Interviewer: We start with a nanobody against the DNA repair protein methylated-DNA--protein-cysteine methyltransferase.

The nanobody: QVQLQESGGGLVQAGGSLRLSCATSTHISDIIAIAWFRQAPGKEREFVAVLYIVTDTEDYANSVKNRFTISRDNAKNTVYLQMNSLKPEDTAVYYCAAFGKGLTSKKARDLDNWGQGTQVTVSS

The target: MYYAIFESPIGPILLAGDEEGLKYVNFMKGKKKIEVPDSWVENEEFFREASRQLEAYFAGELKSFDVKLAPEGTEFQKSVWNALKEIPYGETRTYGEIAKNIGNPKASRAVGLANNRNPIAIIVPCHRVIGANGKLTGYASGLDIKEFLLKLEGSC

With each chain numbered sequentially, how does it sit?

Designer: Binder Y52, in CDR2, lies against target I10, G11 and P12, while V54 and T55 also meet I10. In CDR1, I32 touches target P9 and F148, and in CDR3, K106 forms a salt bridge with target E7. None of these binders has been made or assayed; structures and outcomes alike are predictions.

Interviewer: The first trial is K101→F/T104→L, in CDR3. What happens?

Designer: K101 touches target L152, and T104 hydrogen-bonds to the backbone of target S8. The pair is computed to be unfavorable. No reliable pose emerges; leucine cannot make that side-chain hydrogen bond, which may contribute.

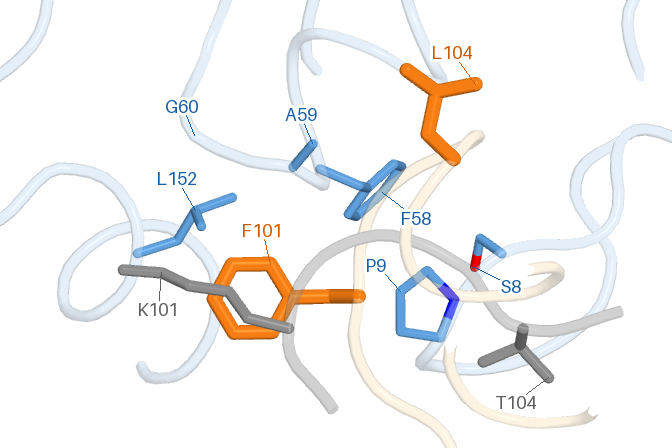
K101→F/T104→L overlaid near target S8 and L152, with old side chains gray, new ones orange and target residues blue. These views use one predicted model apiece and draw its polar contacts as dashes; the description keeps to bonds found in a majority of the models.

Interviewer: What about A33→K/Y52→N?

Designer: A33, in CDR1, grazes target P9, while Y52 covers target I10 through P12 and hydrogen-bonds to E7. This is computed to be unfavorable, with uncertain placement. Losing the ring or crowding in a lysine could be responsible.

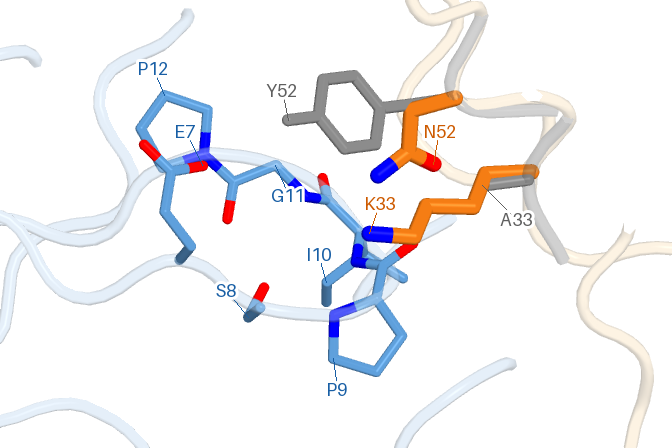
A33→K/Y52→N overlaid beside target E7 through P12.

Interviewer: And F99→S/K101→G/L103→Y, in CDR3?

Designer: F99 has no steady contact, K101 meets target L152, and L103 brushes target P9 and E55. Together the swaps are computed to be favorable and become the baseline, the design we build on. Y103 rests against target E55 and A59, and G101 skims P9 and F58. The pose shifts: binder V54 reaches target I145, T55 bonds backbone to backbone with target G30, and D56 forms a salt bridge with target K31, though some earlier packing goes. This reseating may explain the gain, but no single swap can be credited.

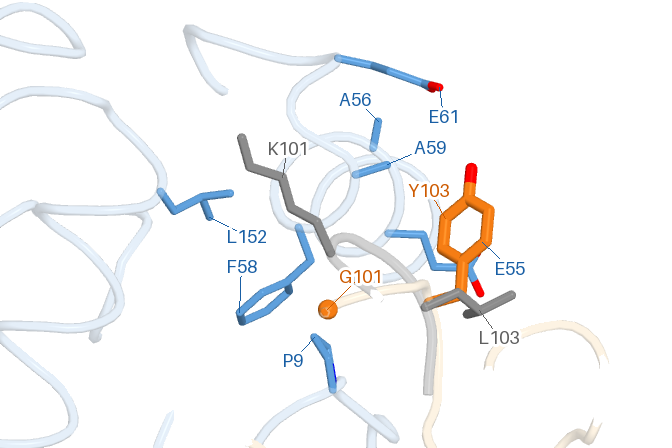
L103→Y/K101→G near target P9, E55, F58 and A59.

Interviewer: How does Y52→D/D56→I/Y103→E fare?

Designer: Y52 now covers target P9 through P12, D56 pairs with target K31, and Y103 meets target E55 and A59. The change is computed to be strongly unfavorable, with no dependable pose. It plausibly sacrifices ring packing and a salt bridge while bringing like charge toward E55.

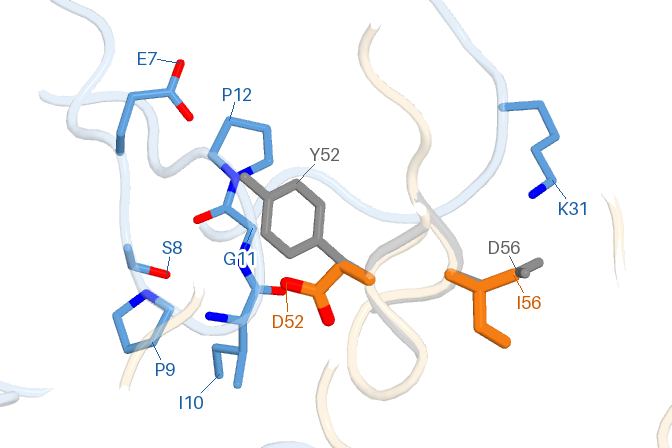
Y52→D/D56→I overlaid near target P9 through P12 and K31.

Interviewer: What does I32→S/G102→P do?

Designer: I32 leans on target F148, and G102 grazes target P9. The result is computed to be unfavorable. S32 only brushes those two residues, P102 still grazes P9, and binder Y103 loses target A59. Serine is probably too small and polar for F148, though proline may also constrain CDR3.

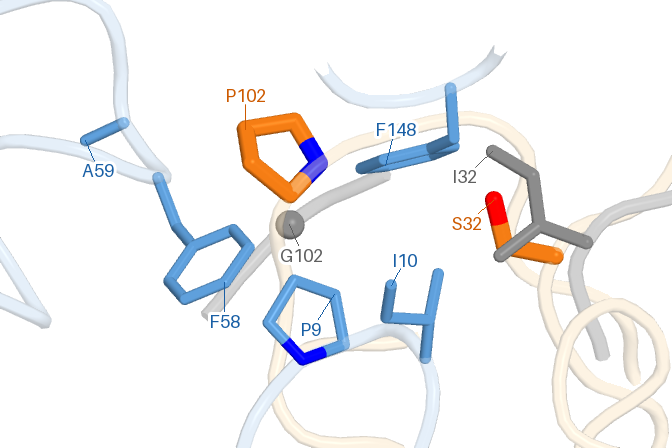
I32→S/G102→P near target P9, A59 and F148.

Interviewer: And L51→P/T57→L/S105→G?

Designer: T57 rests on target K29 and G30; L51 and S105 lightly touch target K31 and P9, respectively. This set is computed to be highly unfavorable. Its placement is unresolved, but proline could distort the backbone leading into the CDR2 contacts.

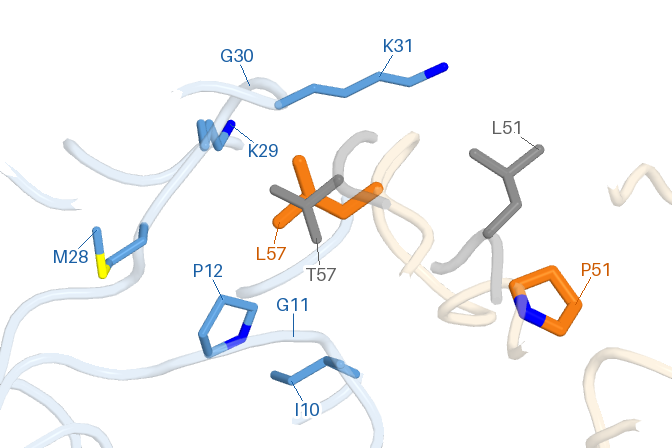
T57→L/L51→P near target K29, G30 and K31.

Interviewer: What comes of Y52→T/D59→R?

Designer: Y52 lies along target P9 through P12, and D59 sits near the like-charged target E7. The combination is computed to be strongly unfavorable, and no clear pose forms. Arginine might suit E7, so I suspect the missing ring.

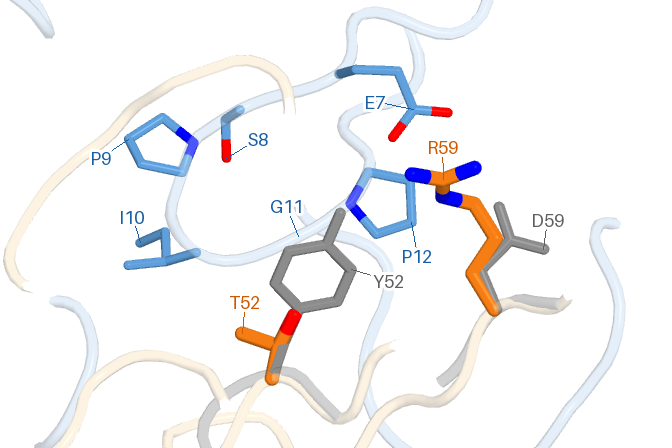
Y52→T/D59→R overlaid beside target E7 through P12.

Interviewer: How about L51→F/Y52→V?

Designer: L51 just reaches target K31, and Y52 covers that same stretch around target I10. These swaps are computed to be very unfavorable, without a trustworthy pose. Valine is hydrophobic but perhaps too short to span the stretch; added bulk at binder position 51 could also interfere.

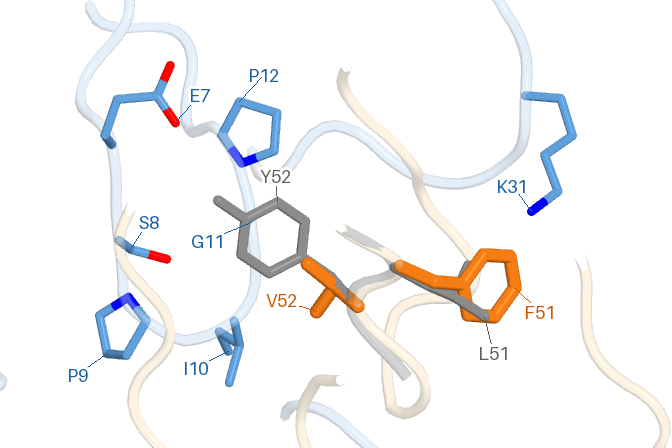
L51→F/Y52→V overlaid near target P9 through P12 and K31.

Interviewer: And Y52→I/T57→I?

Designer: That replaces the ring on target P9 through P12 and the threonine on target K29 and G30. It too is computed to be strongly unfavorable. Placement is uncertain, but a branched side chain may be a poor substitute for a flat ring against glycine and proline.

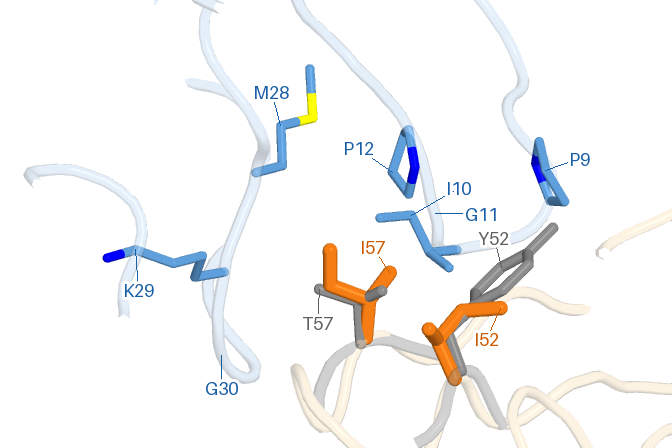
Y52→I/T57→I overlaid near target P9 through P12, K29 and G30.

Interviewer: What happens with V54→M/Y103→W?

Designer: V54 touches target I10, D144 and I145, and Y103 touches target E55 and A59. Enlarging both is computed to be unfavorable. M54 trades I145 for target F148, W103 loses A59, and neighboring CDR2 contacts rearrange. The larger residues may fit less snugly.

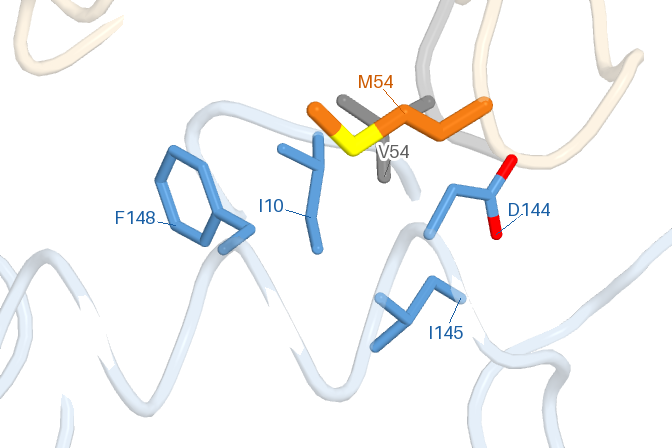
V54→M among target I10, D144, I145 and F148.

Interviewer: What about T57→S/S105→A?

Designer: T57 lies against target K29 and G30, while S105 skims target P9. This pair is computed to be favorable and joins the baseline. S57 lightly touches target I10 through P12, M28 and G30, and A105 has no steady partner. These contacts don't explain the gain.

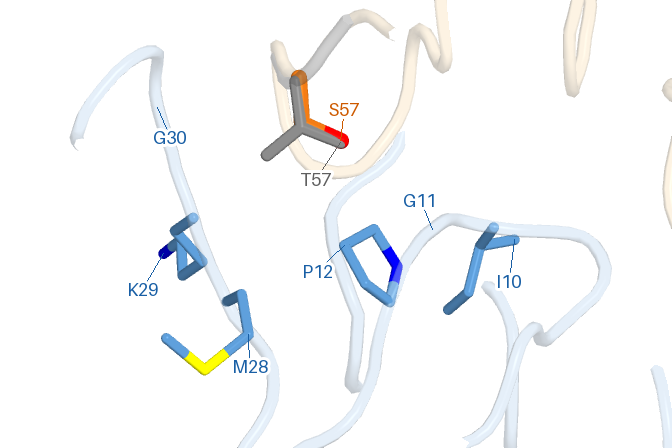
T57→S near target I10 through P12 and M28 through G30.

Interviewer: And T55→H/G102→M?

Designer: T55 nestles against target I10, K29 and I145, hydrogen-bonding to the backbones of I10 and G30. G102 grazes target P9, F58 and A59. Replacing them is computed to be highly unfavorable, leaving no reliable pose. Histidine may not fit threonine's niche, and methionine may crowd CDR3.

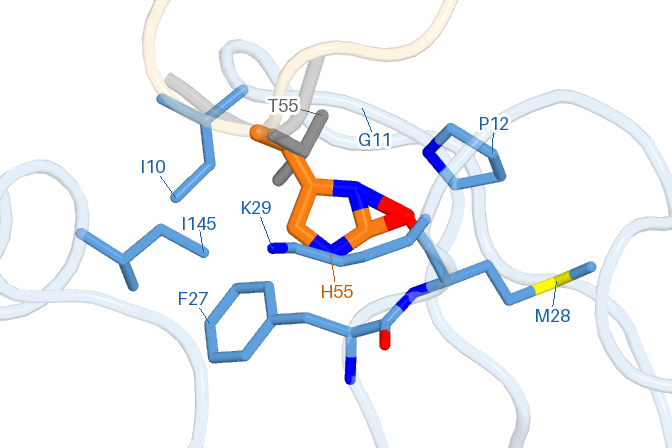
T55→H near target I10, K29 and I145.

Interviewer: How does I31→L/Y52→F come out?

Designer: I31, in CDR1, has no stable contact, and Y52 now covers target P9, I10 and G11. The trial is computed to be favorable, so both swaps enter the baseline. L31 still lacks a partner, F52 also reaches target P12, and binder T104 gains contact with target E7. The ring appears sufficient without its hydroxyl, though L31 might help indirectly.

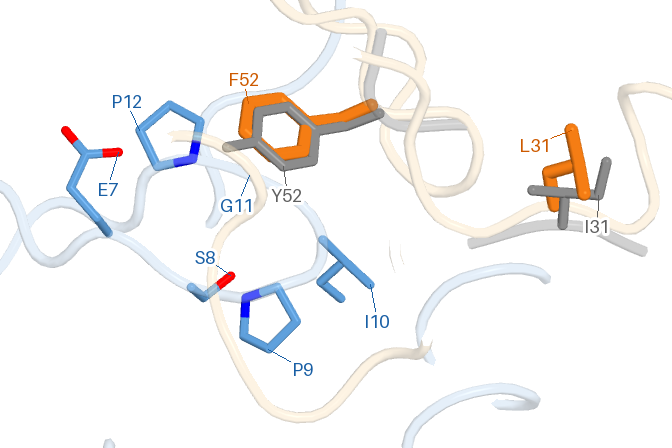
I31→L/Y52→F with target E7 through P12.

Interviewer: What about D59→Y/K106→Y?

Designer: Both sit by target E7, D59 as a like charge and K106 as a salt-bridge partner. The double swap is computed to be strongly unfavorable. Y59 meets target P12 and Y106 lies against E7, but the salt bridge is gone, probably outweighing any relief from repulsion.

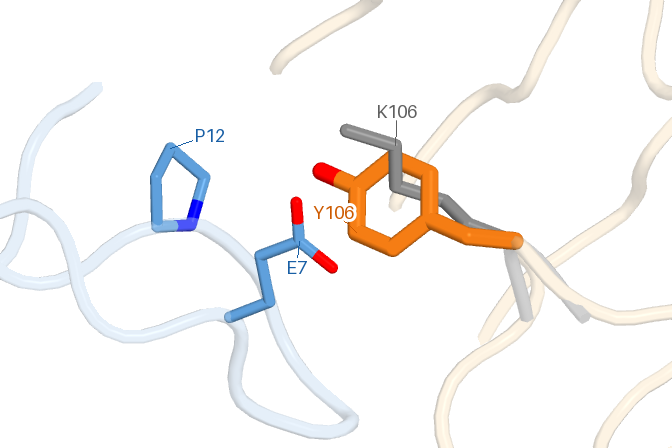
K106→Y with target E7 and P12.

Interviewer: And I32→L/E58→D?

Designer: I32 contacts target F148, while E58, in CDR2, lies against target K31 and forms a salt bridge with it. The effect is computed to be very unfavorable. L32 still meets F148, but binder V54 loses it, and D58 keeps the bridge without the packing. Shape and reach may matter, although these small changes hardly explain so large a drop.

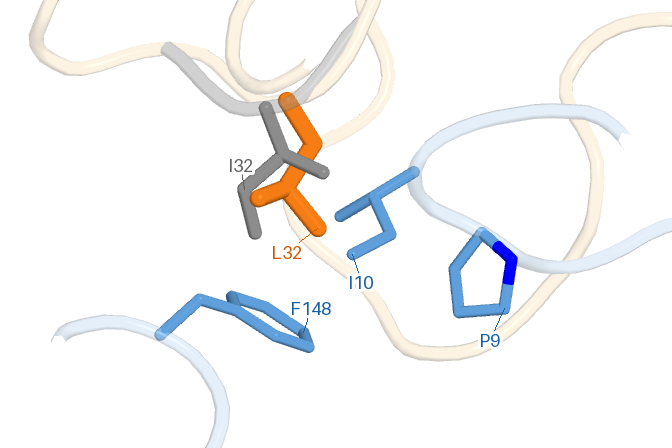
I32→L near target P9, I10 and F148.

Interviewer: What does F52→Y/V54→I/Y103→F give?

Designer: F52 covers target P9 through P12; V54 meets target I10, D144, I145 and F148; Y103 now only brushes target P9 and A59. These swaps are computed to be unfavorable. Y52 keeps the ring's contacts and F103 grazes P9, but binder I54 and T55 both lose packing against I10. Isoleucine's extra bulk may nudge CDR2 away.

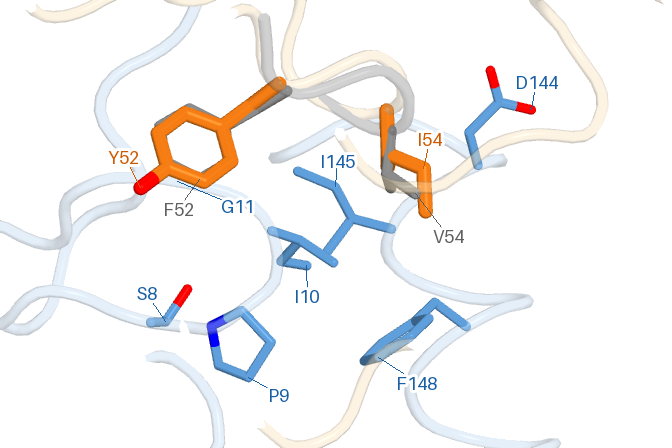
F52→Y/V54→I near target P9, I10, I145 and F148.

Interviewer: Which design is best overall?

Designer: The one carrying I31→L/Y52→F/T57→S/F99→S/K101→G/L103→Y/S105→A. It is computed to be far more favorable than the start, with a confidently predicted interface.

Its sequence: QVQLQESGGGLVQAGGSLRLSCATSTHISDLIAIAWFRQAPGKEREFVAVLFIVTDSEDYANSVKNRFTISRDNAKNTVYLQMNSLKPEDTAVYYCAASGGGYTAKKARDLDNWGQGTQVTVSS

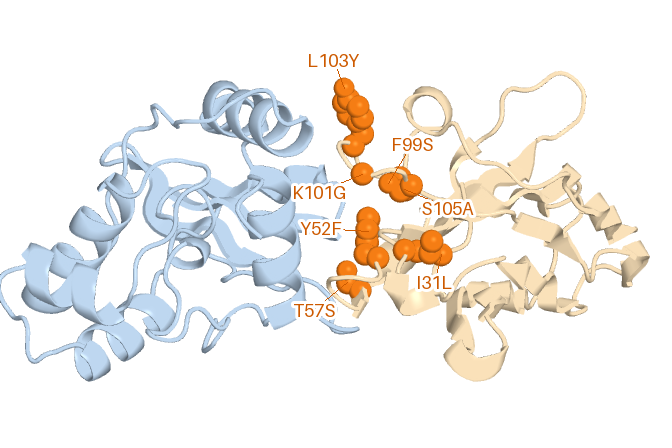
The final complex, with the target pale blue, the binder pale orange and side chains that differ from the start as orange spheres.

Interviewer: So what does this target want from a binder?

Designer: The predictions favor an interface centered on CDR2. An aromatic ring at binder position 52 covers target P9 through P12, compact V54 fits between target I10 and the helix bearing I145 and F148, and T55 hydrogen-bonds to the target backbone. Binder I32 adds hydrophobic contact with F148. Around that core they favor complementary charges: binder D56 and E58 for target K31, and binder K106 for target E7.

They argue against nonaromatic residues at binder position 52, extra bulk at 54 or 55, and removing those salt bridges. Since the swaps come in groups, each single-position preference remains an inference.